# Substitutions in a nanobody against PTS lactose/cellobiose transporter subunit IIA

The target, PTS lactose/cellobiose transporter subunit IIA from Bacillota: MNNLELSSFKIISSVGMAKSSYIEAMNAAEKGNFDLADEKIKEGEKFFSEGHEAHSGLIQQESSGDDIKLSLLLMHAEDQLMSAETIKIMAKEVIKLNNRIQNL

The starting nanobody: ELQLVESGGGLVQAGGSLTVSCAASGFTFSNTMMHWSRQAPGKERELVASIIPGHPPQYADTVKGRFTISRDNAKNTLYLQMNSLKPEDTAMYYCARHDQAGLNLLYWGQGTQVTVSG

The predicted pose of the binder on its target:
């Protein structure tokens, strides 16, 4: 397995965990468990950082002049990072709204 | 209906071996990314091993060289072979399915307990 495949696979795996954690945070908030919701946001950020670390390695390689071959696996890995950040933003808003609803 | 059912957990002595299984249904197993995660009481959830069709498996550093993930597409079953088990491997083990063609959302099983004593 080459470094590009290793990094792409790491990104997809770690970011999948991050997105799952963010969804779990929203579900926890919907049930009124805001401590668990906060824990799941932090868990998601941890998994996201693991994926972003692998992605930063690829950016460093390209910046040093090494060619990076494009593949569907790499392109999918790239779109997962953006998708996870979008879901995190939405999850934080859902938590805020559920907290407001509980305080009505 | 999508279902993931883990089995094969149990009590094992340190240094021993155990294989846990995950029976899958309700999706096209052969082209789906799958993984094993684990969570011990009071600990954070840890990604243990991952498999995607057409690519070599990935392992967490804590299990590399001791654990082997595999799949049997004819039986729609994911496996985790765990060798040289340590008390630190004690956890509930979950299989998960990635919807990698879509949002890469995870679908989880109920888990199977692995307890390593001694």
């Amino acid at each position: 397995m080459n470094n590009l495949e290793l990094s792409s696979f790491k990104i997809i795996s770690s970011v999948g965990m991050a997105k799952s954690s963010y969804i779990e945070a929203m579900n926890a908030a919907e049930k009124g468990n805001f401590d668990l919701a906060d824990e799941k946001i932090k868990e998601g950020e941890k998994f996201f950082s693991e994926g972003h670390e692998a992605h930063s390695g690829l950016i460093q390689q390209e910046s040093s002049g090494d060619d990076i071959k494009l593949s569907l696996l790499l392109m999918h890995a790239e779109d997962q990072l953006m998708s996870a950040e979008t879901i995190k933003i939405m999850a934080k808003e859902v938590i805020k709204l559920n907290n407001r609803i509980q305080n009505l | 209906e999508l279902q993931l059912v883990e089995s094969g957990g149990g009590l094992v002595q340190a240094g021993g071996s155990l294989t846990v299984s995950c029976a899958a249904s309700g999706f096209t197993f052969s082209n789906t990314m799958m993984h094993w995660s684990r969570q011990a009481p009071g600990k954070e959830r840890e990604l243990v091993a991952s498999i995607i069709p057409g690519h070599p498996p990935q392992y967490a550093d804590t299990v590399k060289g001791r654990f082997t993930i595999s799949r049997d597409n004819a039986k729609n079953t994911l496996y985790l072979q765990m060798n040289s088990l340590k008390p630190e491997d004690t956890a509930m083990y979950y299989c998960a399915r990635h919807d990698q063609a879509g949002l890469n959302l995870l679908y989880w099983g109920q888990g199977t307990q692995v307890t390593v004593s001694g």

The site was largely helical. The nanobody's CDR1 and CDR2 loops covered target residues L6, F9, I12, S13 and M17, while CDR3 reached G16, K19, H76 and Q80. From the framework, R45 formed salt bridges with the target's E24 and E43.

All structures and changes in binding described here were computed, and none was measured experimentally. Numbering runs sequentially along each chain, without an antibody scheme, and every substitution was made in the binder.

## 1. Position 102 in CDR3

The first candidate, G to S at position 102, was predicted to bind worse than the starting design. The glycine had only grazed the target's H76 and Q80. The serine variant could not be placed reliably on the target, so its contacts offered no explanation.

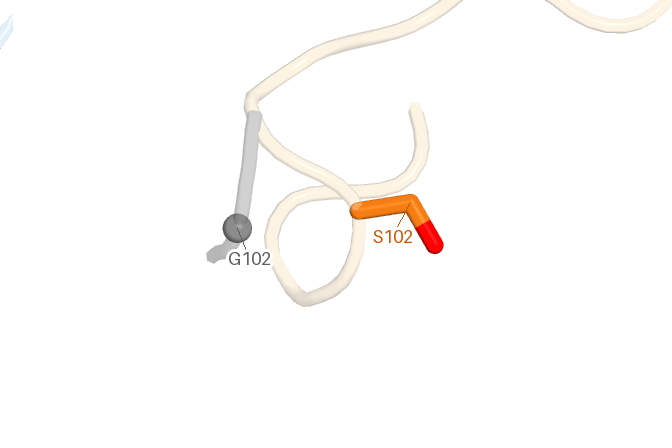
G to S at position 102, with the old side chain gray and the new one orange; target residues, blue in close-ups, are too distant to appear here. Each close-up shows one of several predicted models, with close polar atoms joined by dashes; the text counts only contacts that most of the models share.

## 2. Position 58 in CDR2

Changing Q to L at position 58 also weakened predicted binding. Glutamine had rested against the target's L6 and F9. Leucine might seem suited to such nonpolar neighbours, but no dependable model of the complex emerged, and the cause remained unclear.

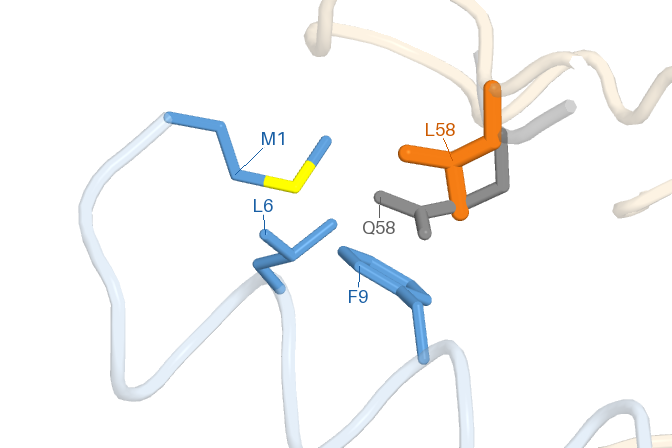
Q to L at position 58, with target residues M1, L6 and F9.

## 3. Position 55 in CDR2

With H to D at position 55, the nanobody was predicted to bind worse, leaving the starting design in place. Histidine had made marginal contact with the target's E5. Aspartate may have been repelled by that like charge, although the new structure was too uncertain to show it.

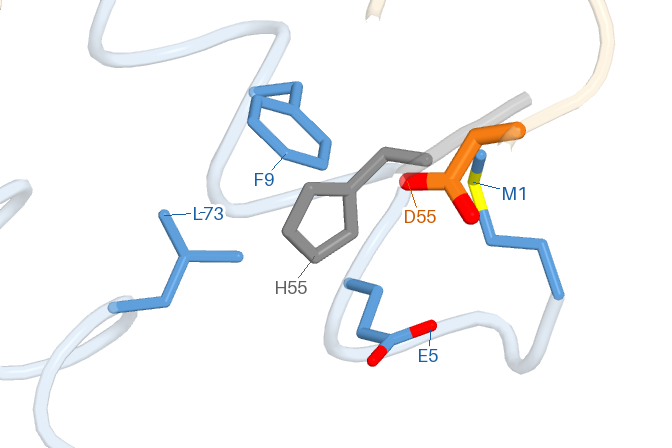
H to D at position 55, with target residues M1, E5, F9 and L73.

## 4. Position 52 in CDR2

The substitution of I to M at position 52 gave a candidate predicted to bind better. Isoleucine had touched the target's F9; methionine kept that contact and also reached L73. Its longer, flexible chain probably covered this hydrophobic patch more fully. The candidate became the best design so far.

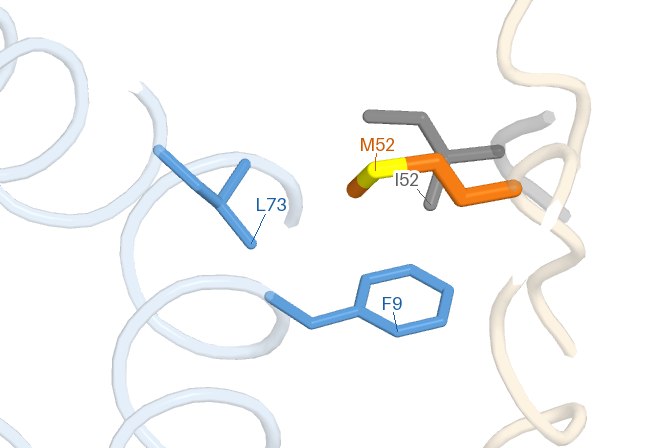
I to M at position 52, with target residues F9 and L73.

## 5. Position 55 in CDR2

Adding H to M at position 55 improved predicted binding, and it was carried forward alongside M52. In this background, histidine and methionine both lay against the target's E5 and F9, so a change of partners did not explain the gain. A pliable nonpolar chain may have fitted the F9 ring better, a reading consistent with the result for aspartate.

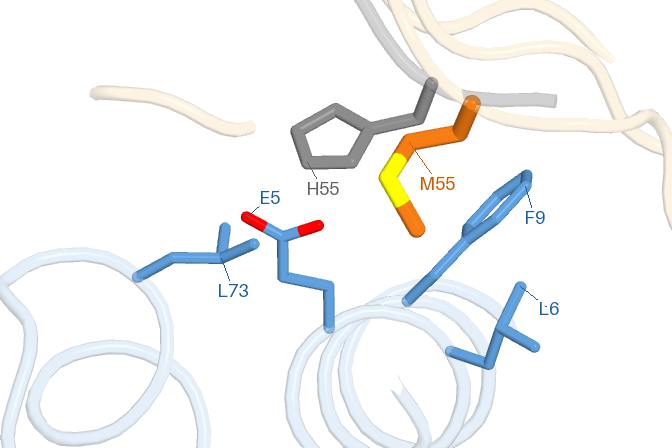
H to M at position 55, with target residues E5, L6, F9 and L73.

## 6. Position 104 in CDR3

The candidate carrying N to Q at position 104 was predicted to bind far worse than the best design so far. Asparagine had hydrogen-bonded to the target's Q80 and to the backbone of I12. Glutamine, one methylene longer, leaned on H76 and Q80 but made neither bond.

Backbone hydrogen bonds from binder Q100 and G102 to target H76 also disappeared, although binder S50 gained a bond to target S13. The extra length probably displaced CDR3.

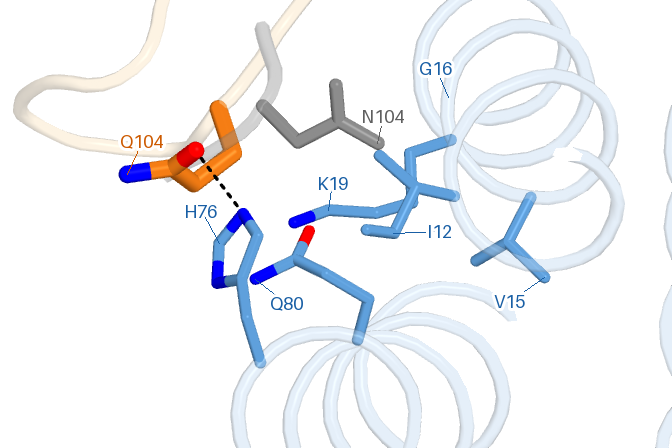
N to Q at position 104, with target residues including I12, H76 and Q80.

## 7. Position 50 in CDR2

Predicted binding was about the same after S to D at position 50, and serine was retained. Aspartate preserved the contact with the target's F9 and added a hydrogen bond to S13. Meanwhile, binder H35, E44 and L47 lost their packing against target M17, K46 and S13, respectively. These changes may have cancelled out.

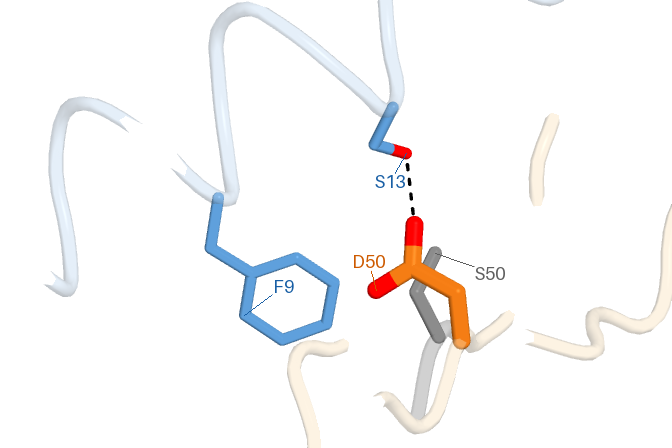
S to D at position 50, with target residues F9 and S13.

## 8. Position 104 in CDR3

With N to G at position 104, the nanobody was predicted to bind better, and G104 joined M52 and M55 in the best design so far. Glycine gave up asparagine's hydrogen bonds to the target's I12 and Q80 and only brushed G16, K19 and Q80. Binder G102 also lost its backbone bond to target H76. Nearby, binder H98 shifted from target S13 to I12, and binder H35 from target M17 to S13.

The contacts alone did not account for the improvement. Removing the side chain may have relieved crowding or freed the loop's backbone enough to outweigh the lost bonds.

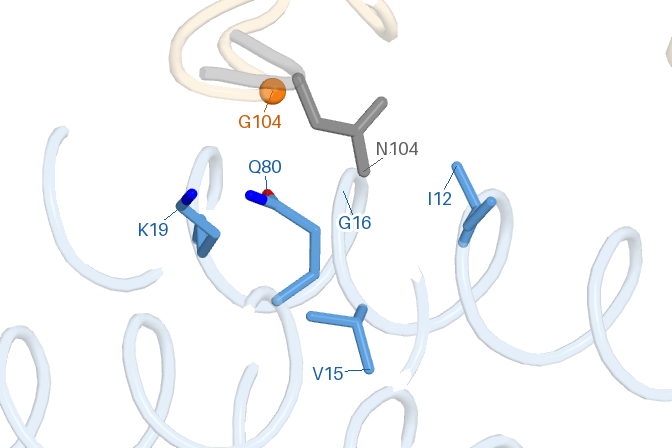
N to G at position 104, with target residues including I12, G16, K19 and Q80.

## 9. Position 50 in CDR2

Changing S to Y at position 50 made predicted binding far worse. Serine had sat against the target's F9, and no trustworthy arrangement was obtained with tyrosine. The aromatic ring was plausibly too large for the space.

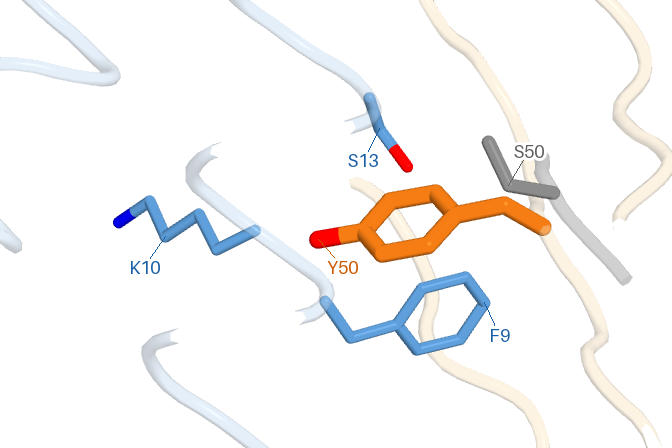
S to Y at position 50, with target residues F9, K10 and S13.

## 10. Position 50 in CDR2

The next candidate, S to V at position 50, was likewise predicted to bind far worse. Valine touched the target's S13 as well as F9, but binder H35 lost its own contact with S13. Binder H98 exchanged packing against target I12 for a hydrogen bond to its backbone. Since aspartate had been tolerated and tyrosine had not, the position appeared to prefer a small polar residue.

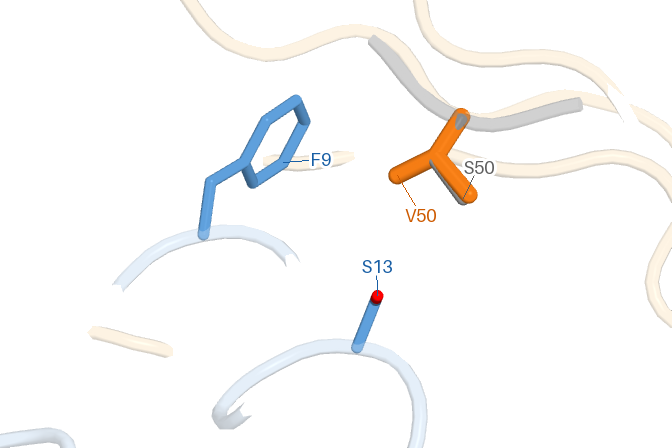
S to V at position 50, with target residues F9 and S13.

## 11. Position 106 in CDR3

Predicted binding fell sharply with L to Q at position 106. Leucine had covered the target's G16, M17 and S20. Glutamine still met G16 and M17, but its contact with S20 became a backbone hydrogen bond. Burying a polar amide against glycine and methionine probably cost it interactions with water that this surface could not replace.

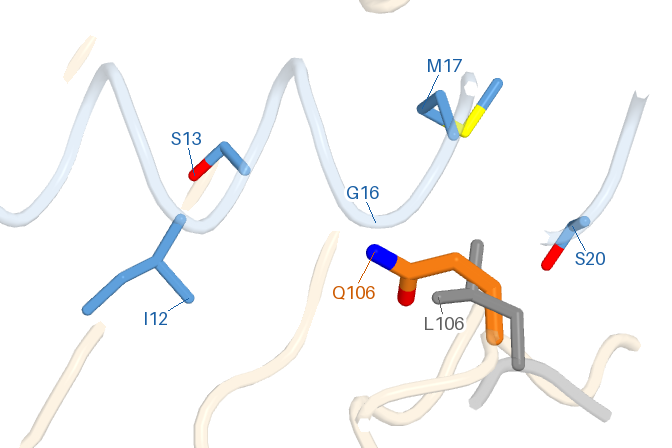
L to Q at position 106, with target residues including G16, M17 and S20.

## 12. Position 33 in CDR1

A candidate with M to L at position 33 was predicted to bind worse. Methionine had spanned the target's F9, I12 and S13, whereas leucine reached only F9. Among other shifts, binder E44 lost its salt bridge with target K46. Although both side chains are hydrophobic, the shorter, branched leucine seemed unable to follow the helix as far.

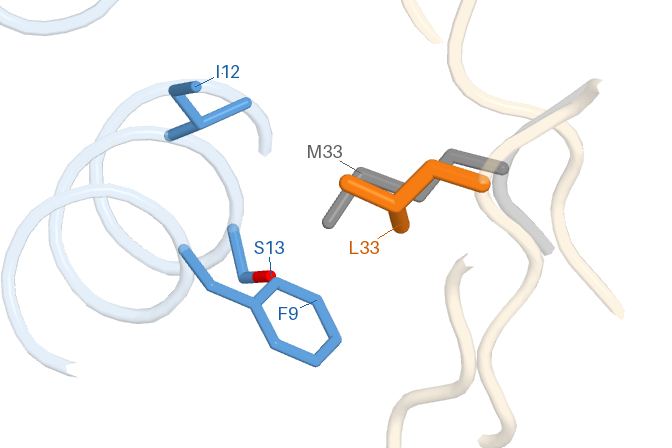
M to L at position 33, with target residues F9, I12 and S13.

## 13. Position 104 in CDR3

After G to T at position 104, the nanobody was predicted to bind far worse. Of glycine's faint contacts with the target's G16, K19 and Q80, threonine kept only K19. Binder Q100 lost its backbone bond to target H76, and binder W108 lost both its contact with target M17 and its bond to S20. A new bond from binder S50 to target S13 did not compensate. As with glutamine, bulk here probably disturbed the seating of the loop.

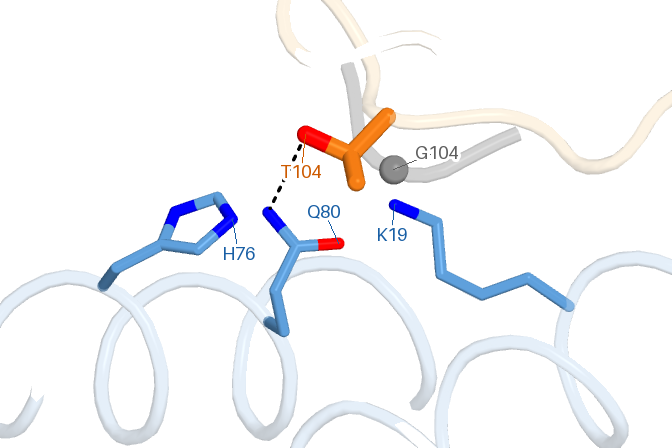
G to T at position 104, with target residues K19, H76 and Q80.

## 14. Position 98 in CDR3

The substitution of H to F at position 98 caused a large loss in predicted binding. Histidine had lain against the target's I12, and phenylalanine extended this to G16 and Q80, so the contacts did not explain the loss. Histidine's smaller size or its ability to form hydrogen bonds may have mattered more than wider coverage.

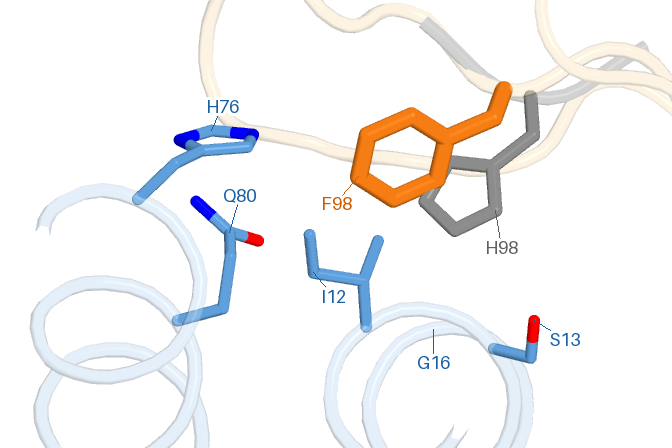
H to F at position 98, with target residues including I12, G16 and Q80.

## 15. Position 105 in CDR3

Changing L to I at position 105 left predicted binding essentially unchanged, and leucine stayed. It had skimmed the target's K19 and I23, while isoleucine settled more firmly against I23. That contact apparently contributed little.

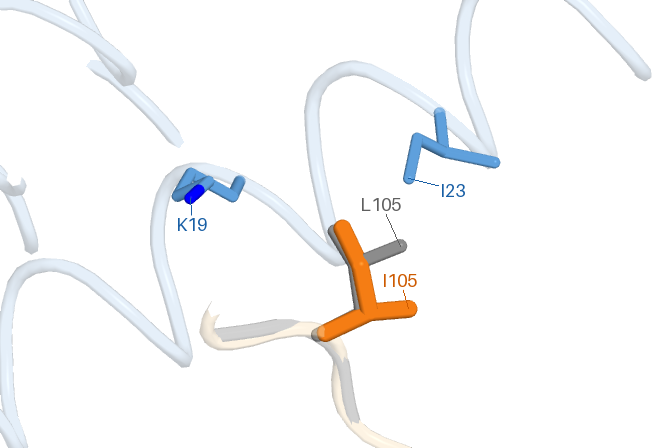
L to I at position 105, with target residues K19 and I23.

## 16. Position 56 in CDR2

The candidate with P to M at position 56 was predicted to bind about as well as the best design so far and was not adopted. Proline had rested on the target's M1, whereas methionine made only glancing contact with M1 and F9. Binder M55 gained target L73 as binder M33 lost target I12, perhaps an even trade.

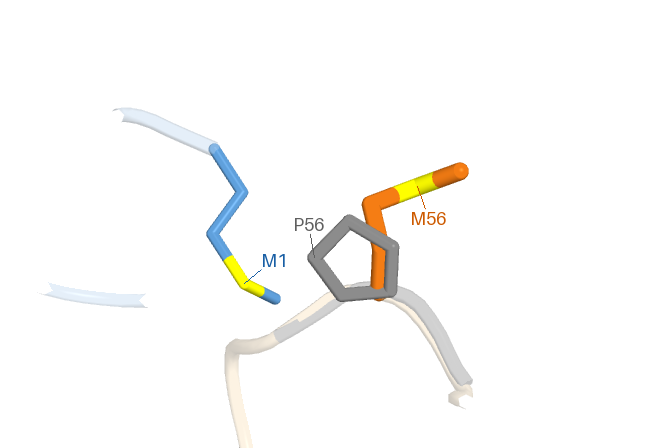
P to M at position 56, with target residue M1.

## The final design

The best design overall was candidate 8: ELQLVESGGGLVQAGGSLTVSCAASGFTFSNTMMHWSRQAPGKERELVASIMPGMPPQYADTVKGRFTISRDNAKNTLYLQMNSLKPEDTAMYYCARHDQAGLGLLYWGQGTQVTVSG

It combined I to M at position 52, H to M at position 55 and N to G at position 104. It was predicted to bind far better than the starting nanobody, with moderate confidence in the modelled interface.

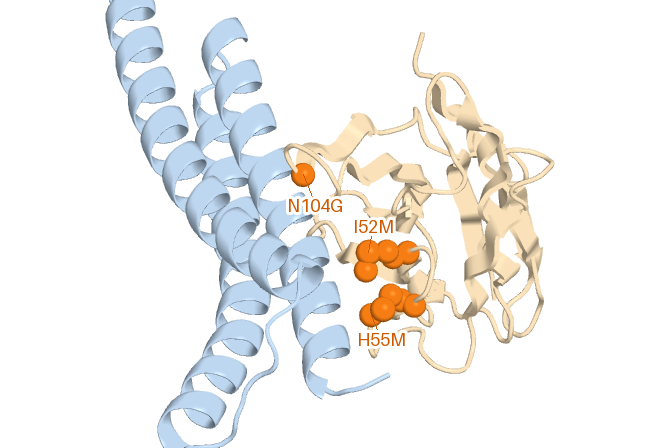
The final complex, with the target pale blue, the binder pale orange and the side chains that differ from the start shown as orange spheres.

## What the target wants from a binder

The predictions favored flexible nonpolar side chains around the target's F9, I12 and L73, supplied by methionines at binder positions 33, 52 and 55, and leucine at 106 over the target's G16 and M17. They also favored glycine at binder positions 102 and 104, a small polar residue at 50, glutamine at 58 and histidine at 98. Framework residues E44, R45, L47 and W108 and the backbone bonds of Q100 and L103 supported the modelled interface, though these positions were never varied.

The changes to avoid in the binder were larger side chains at 102 and 104, valine or tyrosine at 50, phenylalanine at 98, a negative charge at 55, a polar amide at 106 and leucine at 33 or 58. Extra contacts were an unreliable guide: what a substitution did to its neighbours often seemed to matter as much as what it touched itself.